# Varying a nanobody against a DUF1653 protein

The target is a DUF1653 domain-containing protein from Rhodospirillales. Its binding site combines beta strands bearing hydrophobic side chains with nearby loops and the start of the chain.

Target sequence: MTTFRATHRHYKGGLYQKLFDATHSETEELLTIYLTSDGRPFARPKAMFDGLTDDGKRRFQPIEDATDQE

The binder is a nanobody (VHH) of 119 residues, starting from this sequence: ELQLVESGGGLVQAGGSLTVSCAASGFVSNIVLMGWSRQAPGKERELVAAILTEGMKFYADTVKGRFTISRDNAKNTLYLQMNSLKPEDTAMYYCAKFATVNGLAVSYWGQGTQVTVSG

Computed backbone of the complex, before any changes:
Amino acid sequence: MTTFRATHRHYKGGLYQKLFDATHSETEELLTIYLTSDGRPFARPKAMFDGLTDDGKRRFQPIEDATDQE
Amino acid sequence: ELQLVESGGGLVQAGGSLTVSCAASGFVSNIVLMGWSRQAPGKERELVAAILTEGMKFYADTVKGRFTISRDNAKNTLYLQMNSLKPEDTAMYYCAKFATVNGLAVSYWGQGTQVTVSG
Repeated sequence: MTTFRATHRHYKGGLYQKLFDATHSETEELLTIYLTSDGRPFARPKAMFDGLTDDGKRRFQPIEDATDQE
Repeated sequence: ELQLVESGGGLVQAGGSLTVSCAASGFVSNIVLMGWSRQAPGKERELVAAILTEGMKFYADTVKGRFTISRDNAKNTLYLQMNSLKPEDTAMYYCAKFATVNGLAVSYWGQGTQVTVSG
């Protein structure tokens, strides 16, 4: 059993765990699959997940210190 | 306590097929997502297939069209059917279930089953 491990910060401040980039089996759209800290799953177009806001900031910023020390 | 045990791994020739299974014992009420990850020697563990509780399926590009995730809720069992296997698919395969426990995200993992594809 493993608790939530944040990998990205949304530009509005929320924390998310990216699981993987994947193709939706019915639409064939390329999506990023991720979790909120309370475990809700979401899928967004990979281009939007990796993309910039209108003012040039990353929409989801990687957290370089996503792994903890033991 | 939810426990996951994978089975069905083995040695298979390139181009062959194999099904791995994940049996769950115990109970967790708020499973939101289930999936299969794999880890090859010297590489990071990667998710290759996932299914949401409502049934929608997602596949990594490296396995799309060759692998199929499915579940049998009556048997509390998750499956990964692997077709057109390549040596690059050689890895330890782990099943995972993701849940909400007391408002927090939690994941459960099995011990893995080895799949070896010989060319």

All structures and binding outcomes here are computational predictions, not measurements. Numbering runs sequentially along each chain, without an antibody scheme.

In the starting model, the binder's second complementarity-determining loop, CDR2, forms backbone hydrogen bonds with target Thr23 and Ser25. CDR3 does the same with target Thr2, Phe4 and Ser37, while CDR1 and framework residues cover target Leu19, Phe20 and Pro41. Each round makes one or more swaps in the incumbent, the best binder so far, and is judged against it.

## Round 1: Ala105Tyr, Val106Trp and Tyr108Ile

Together, Ala105Tyr, Val106Trp and Tyr108Ile are strongly disfavored by the calculation. In the incumbent's CDR3, Ala105 rests on target Phe4 and makes backbone hydrogen bonds to it and to target Ser37, while binder Val106 and Tyr108 touch target Met1. Two larger side chains may crowd this stretch, but the variant cannot be placed reliably, so its contacts are unknown.

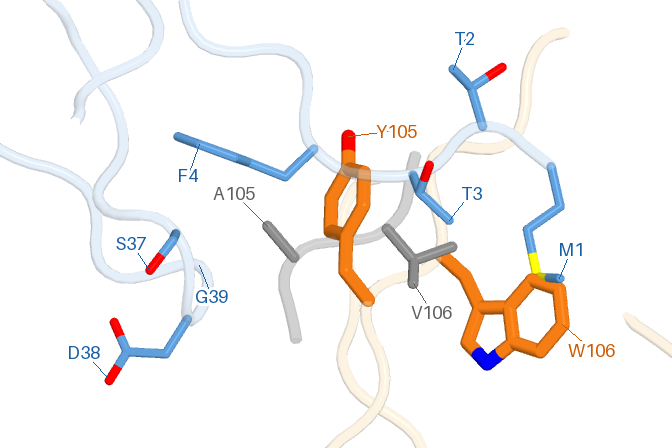
Ala105Tyr and Val106Trp laid onto the earlier pose, with old side chains gray, new ones orange and target residues, including Met1, Phe4 and Ser37, blue. In every panel, a dashed line is a polar contact in that particular model; the text follows the consensus of the predictions, so the two can differ.

## Round 2: Phe58Asn, Ala105Gly and Ser107Ala

The calculation heavily disfavors Phe58Asn with Ala105Gly and Ser107Ala. Binder Phe58, in CDR2, lies against target His24, Leu31, Ile33 and Ala43, and binder Ser107 hydrogen-bonds to target Thr2. The swaps remove a hydrophobic ring, a methyl group and a hydroxyl. Any of these losses could matter, and no dependable model distinguishes them.

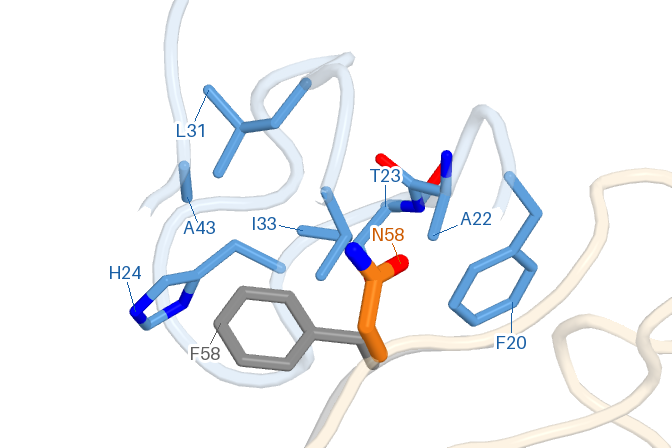
Phe58Asn overlaid on the earlier pose, near target His24, Leu31 and Ile33.

## Round 3: Met56Pro, Tyr59Leu and Phe98Leu

Combining Met56Pro, Tyr59Leu and Phe98Leu is disfavored by a wide margin. In the incumbent, Met56 touches target His24 and Glu26, Tyr59 leans on target Ser25, and Phe98 covers target Leu19 and Leu35. The new arrangement is uncertain, though proline could strain CDR2 and the leucines may fill less space than the rings.

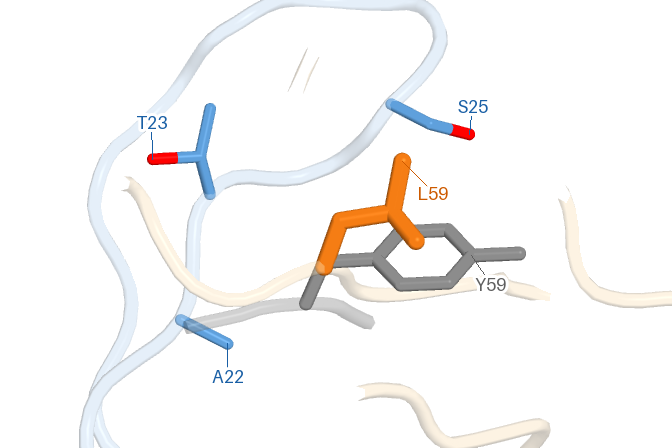
Tyr59Leu beside target Ala22, Thr23 and Ser25.

## Round 4: Val32Gln, Lys57Ala and Tyr108His

The variant with Val32Gln, Lys57Ala and Tyr108His is strongly disfavored and has no trustworthy pose. Binder Lys57 bonds to target Ser25 through its backbone, which alanine could in principle preserve. The other swaps add polarity where the incumbent meets nonpolar target Pro41 and Met1, a possible cost that this round cannot isolate.

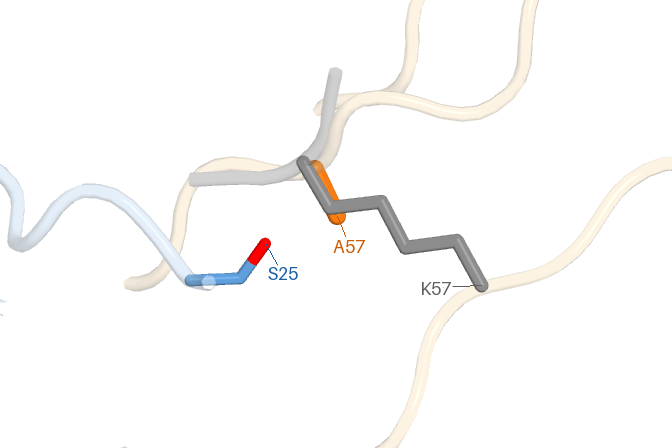
Lys57Ala superimposed on the earlier pose, with target Ser25.

## Round 5: Phe58Val

On its own, Phe58Val is disfavored by the calculation. Valine is hydrophobic but short, so in this background it may not replace the ring's reach to target His24, Leu31 and Ala43. The model is too uncertain to confirm that.

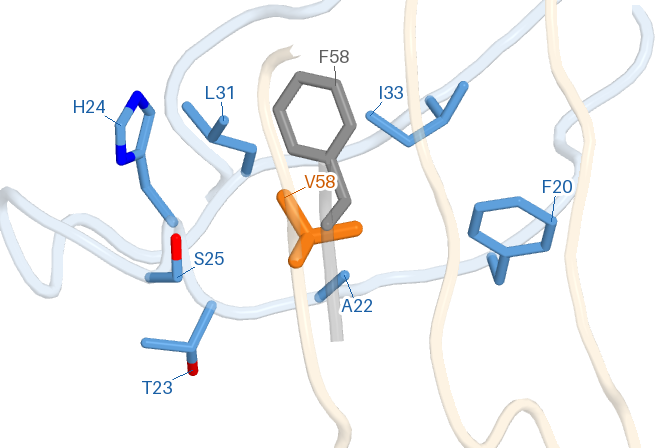
Phe58Val among target Phe20, His24, Leu31 and Ile33.

## Round 6: Met56Glu, Phe58Leu and Val106Phe

Met56Glu, Phe58Leu and Val106Phe are sharply disfavored as a set. Binder Met56 lies against target Glu26, so a glutamate there might be repelled. Packing against target Ile33 and Met1 could also change, and without a reliable pose the cause stays open.

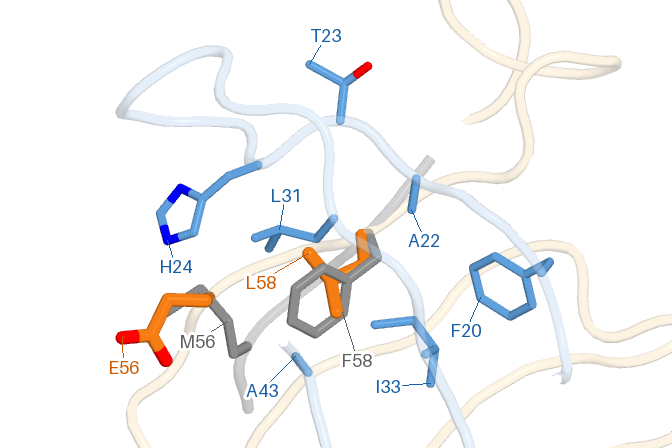
Phe58Leu and Met56Glu with target His24, Leu31, Ile33 and Ala43.

## Round 7: Phe58Leu

The calculation disfavors Phe58Leu alone. No clear placement emerges, but branched leucine may fit target His24 and Ile33 less well than a flat ring. The penalty is smaller than in round 6, suggesting that the other two swaps there add a cost between them.

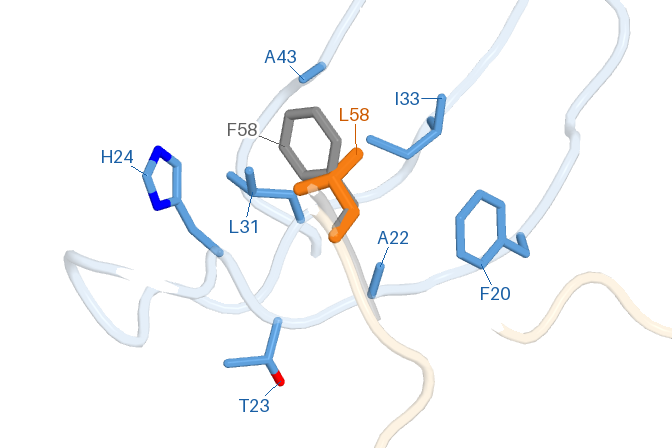
Phe58Leu facing target Phe20, His24 and Ile33.

## Round 8: Thr100Lys

Thr100Lys is strongly disfavored. Binder Thr100, in CDR3, hydrogen-bonds to the backbone of target Asp38. Lysine gives up the threonine hydroxyl, and a positive charge near that aspartate apparently does not compensate. Where the lysine would sit is unresolved.

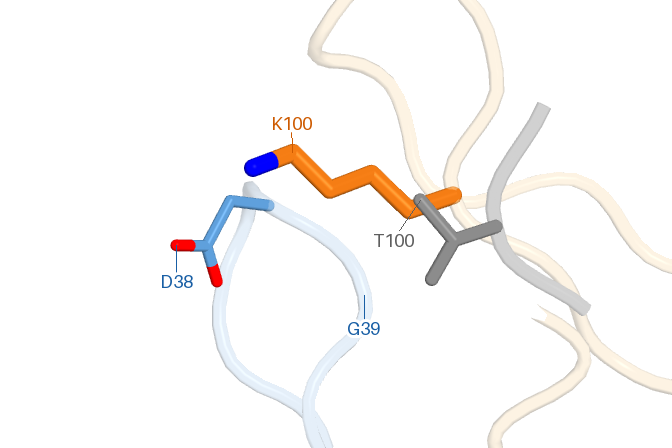
Thr100Lys next to target Asp38 and Gly39.

## Round 9: Leu33Ile, Phe98His and Tyr108Phe

With Leu33Ile, Phe98His and Tyr108Phe, the design is heavily disfavored. The incumbent's Leu33 and Phe98 both contact target Leu19, and its Tyr108 meets target Met1. Polar histidine may suit the leucine surface poorly, but three simultaneous swaps and an uncertain pose leave that a guess.

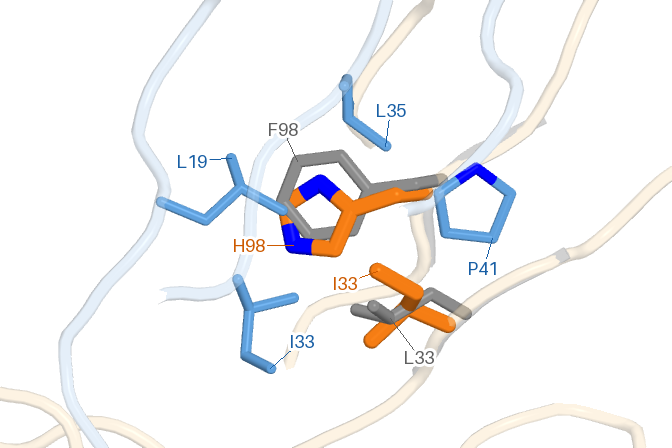
Leu33Ile and Phe98His near target Leu19, Ile33, Leu35 and Pro41.

## Round 10: Phe58Leu, Ala105Gly and Ser107Ala

The calculation strongly disfavors Phe58Leu joined by Ala105Gly and Ser107Ala, and finds no convincing pose. The drop exceeds that of Phe58Leu alone, which implicates the CDR3 pair. A more flexible backbone and a missing hydroxyl could loosen the pairing with target Phe4 and Thr2.

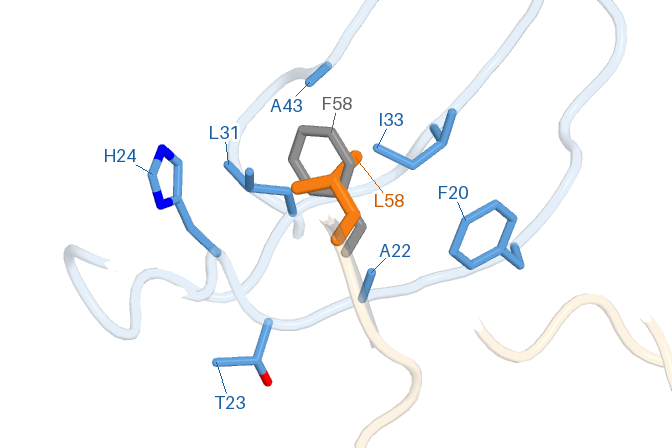
Phe58Leu alongside target His24, Leu31 and Ala43.

## Round 11: Val32Ile, Leu104Ile and Ser107Ala

Val32Ile, Leu104Ile and Ser107Ala are disfavored by a large margin, leaving no reliable model. Binder Val32 sits on target Pro41, while binder Leu104 only grazes target Ser37 and Asp38. Ser107Ala may cost a hydrogen bond to target Thr2, but the old contacts do not clearly explain so large an effect.

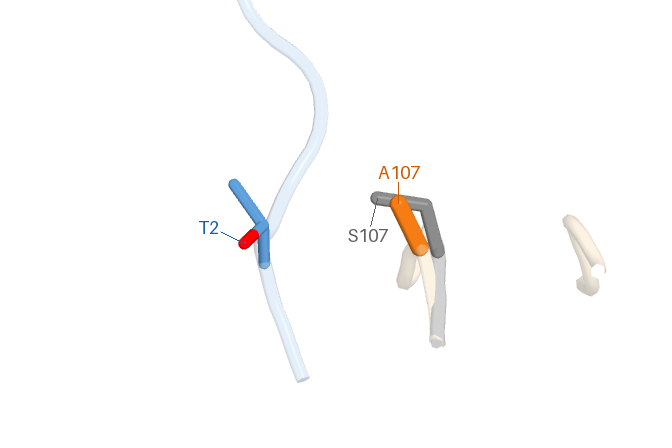
Ser107Ala laid onto the earlier pose, beside target Thr2.

## Round 12: Gly103His

The single swap Gly103His is sharply disfavored. Binder Gly103 hardly reaches target Ser37 and Asp38, and the variant's placement is uncertain, so contacts offer little explanation. Glycine allows backbone angles that other residues resist, and CDR3 may depend on that freedom.

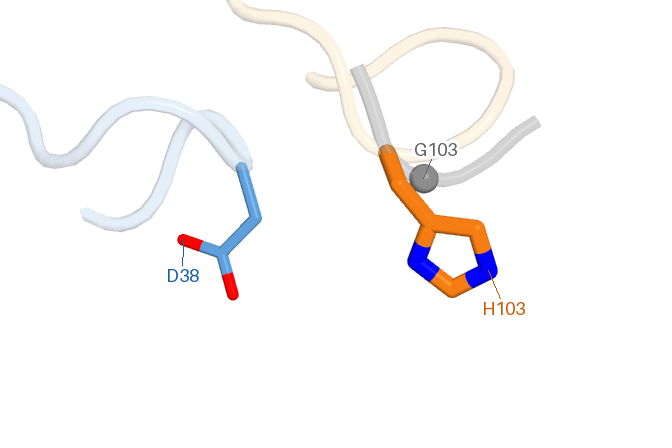
Gly103His with target Asp38.

## Round 13: Tyr59His

The calculation heavily disfavors Tyr59His. Binder Tyr59 pairs its backbone with target Thr23 and rests on target Ser25, whereas histidine yields no dependable pose. The larger ring may help seat CDR2, a reading that also fits the leucine variant in round 3.

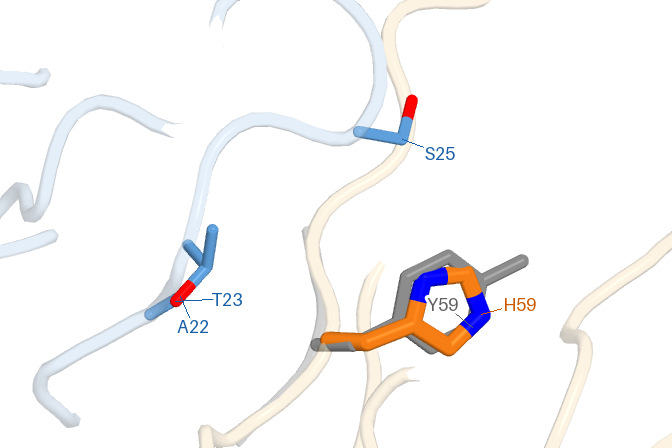
Tyr59His near target Ala22, Thr23 and Ser25.

## Round 14: Phe58Tyr

Phe58Tyr is strongly disfavored by the calculation. It adds only a hydroxyl, but the original ring lies against nonpolar target Leu31, Ile33 and Ala43, where that group may lack room or a bonding partner. The new contacts cannot be established.

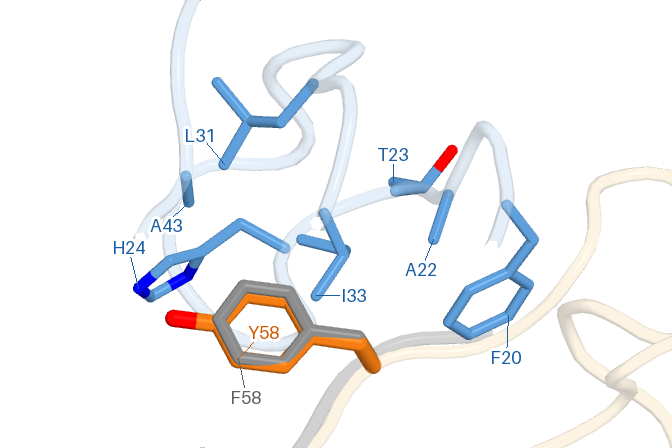
Phe58Tyr overlaid on the earlier pose, among target Leu31, Ile33 and Ala43.

## Round 15: Leu33Glu, Met56Leu and Val106Ile

Taken together, Leu33Glu, Met56Leu and Val106Ile are heavily disfavored, so the starting design remains the incumbent. Glutamate puts a charge where binder Leu33 meets target Leu19, which could be costly to bury. With no credible pose, the changes near target His24 and Met1 cannot be excluded as causes.

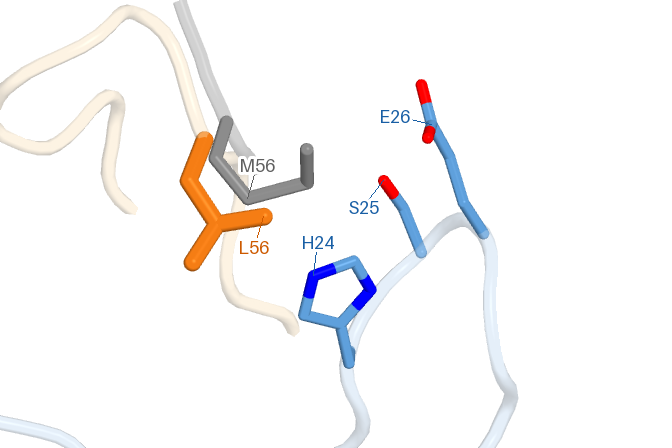
Met56Leu superimposed on the earlier pose, with target His24, Ser25 and Glu26.

## Round 16: Leu52Phe

Leu52Phe is favored by the calculation, and the variant becomes the incumbent. In CDR2, Leu52 contacts target Pro41; phenylalanine keeps that contact and also reaches target Ile33. Covering more of this hydrophobic patch plausibly explains the gain, which comes even though binder Leu33 loses its contact with target Leu19.

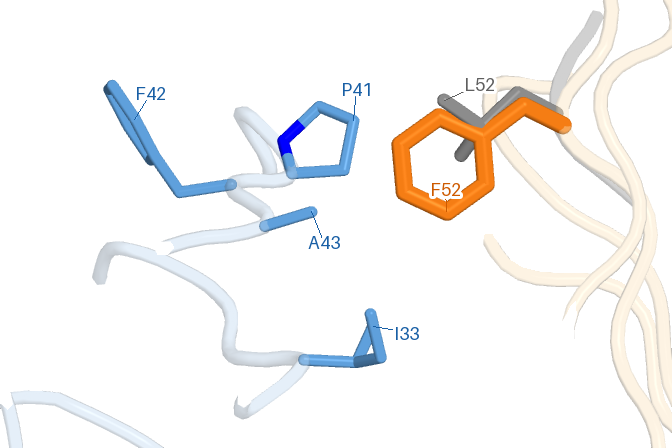
Leu52Phe with target Ile33, Pro41, Phe42 and Ala43.

## Round 17: Ala105Tyr

Added to the incumbent carrying Phe52, Ala105Tyr is strongly disfavored. Backbone bonds hold binder Ala105 close to target Phe4 and Ser37, probably leaving little space for a ring. As in round 1, no reliable pose results, but here the tyrosine alone is responsible.

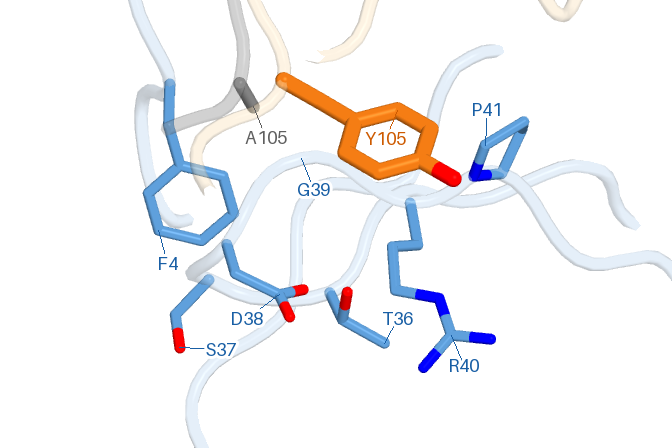
Ala105Tyr near target Phe4, Ser37 and Asp38.

## Round 18: Thr100Asn

The calculation disfavors Thr100Asn by a wide margin. Asparagine can form hydrogen bonds, but its different geometry may not reproduce threonine's bond to the backbone of target Asp38. Its own contacts are undetermined.

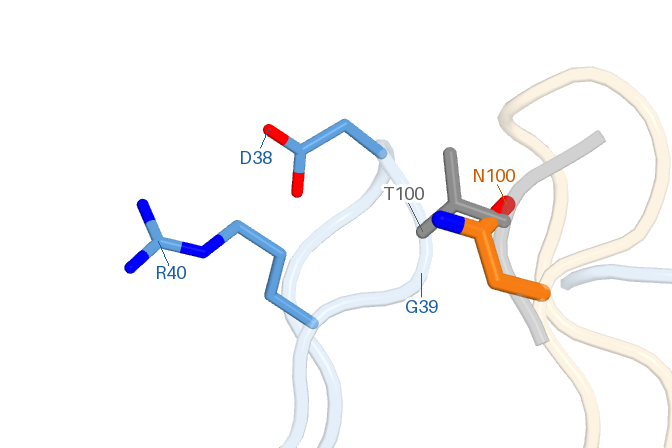
Thr100Asn beside target Asp38, Gly39 and Arg40.

## Round 19: Phe58Val, Phe98Trp and Thr100Arg

Together, Phe58Val, Phe98Trp and Thr100Arg are favored by the calculation, and all three join Phe52 in the incumbent. Binder Arg100 keeps the hydrogen bond to the backbone of target Asp38, adds a salt bridge to its side chain, and lies along target Asp38, Gly39 and Arg40. Arginine's broad guanidinium group may permit a combination that lysine and asparagine cannot manage.

Binder Trp98 presents a larger ring to the same target Leu19 and Leu35. Binder Val58 retains target Ile33 but trades His24, Leu31 and Ala43 for Phe20, Ala22 and Thr23. Since Phe58Val alone is disfavored in round 5, it either suits this new background or is a cost the others outweigh. No single swap can take the credit.

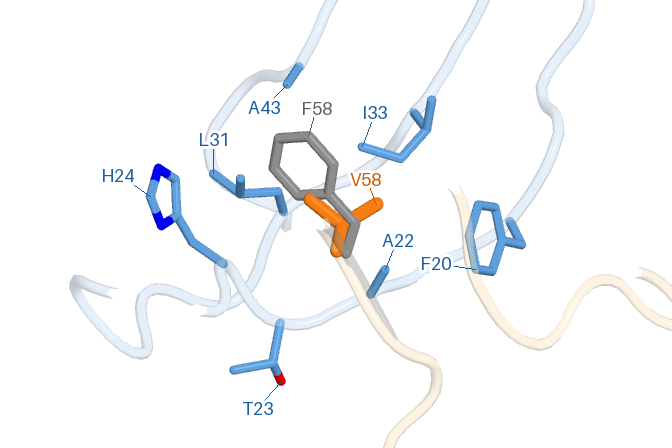
Phe58Val among target Phe20, Ala22, Thr23 and Ile33.

## The design with Leu52Phe, Phe58Val, Phe98Trp and Thr100Arg

The round 19 variant is the best overall, strongly favored over the start, and its interface is predicted with confidence.

Final sequence: ELQLVESGGGLVQAGGSLTVSCAASGFVSNIVLMGWSRQAPGKERELVAAIFTEGMKVYADTVKGRFTISRDNAKNTLYLQMNSLKPEDTAMYYCAKWARVNGLAVSYWGQGTQVTVSG

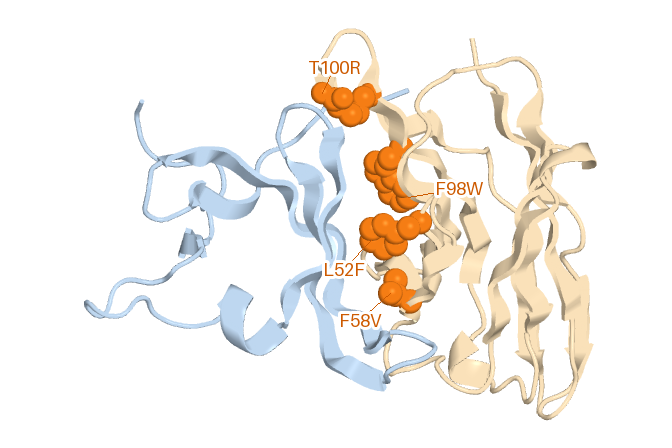
The whole final complex, with the target pale blue, the binder pale orange and the side chains from Leu52Phe, Phe58Val, Phe98Trp and Thr100Arg as orange spheres.

## What this target wants from a binder

The predictions favor hydrophobic cover for the target's strands. Binder Phe52 against target Ile33 and Pro41 is the only gain shown in isolation. The best design also has a large aromatic at binder position 98, over target Leu19 and Leu35. Binder position 58 appears to need a well-fitted nonpolar residue: phenylalanine in the starting background, or valine alongside Phe52, Trp98 and Arg100. Leucine there is disfavored, and tyrosine strongly so.

At the target's Asp38 loop, the favored combination uses binder Arg100 for both hydrogen bonding and a salt bridge. Charge or polarity alone seems insufficient, as lysine and asparagine each fall far below threonine.

The predictions also favor preserving the backbone pairing made by binder residues 57, 59, 105 and 107. That means keeping the binder's Tyr59 and small Ala105, along with Gly103 nearby. Ser107 is worth retaining, and acidic residues at binder positions 33 and 56 are worth avoiding, although those cautions rest only on combined swaps.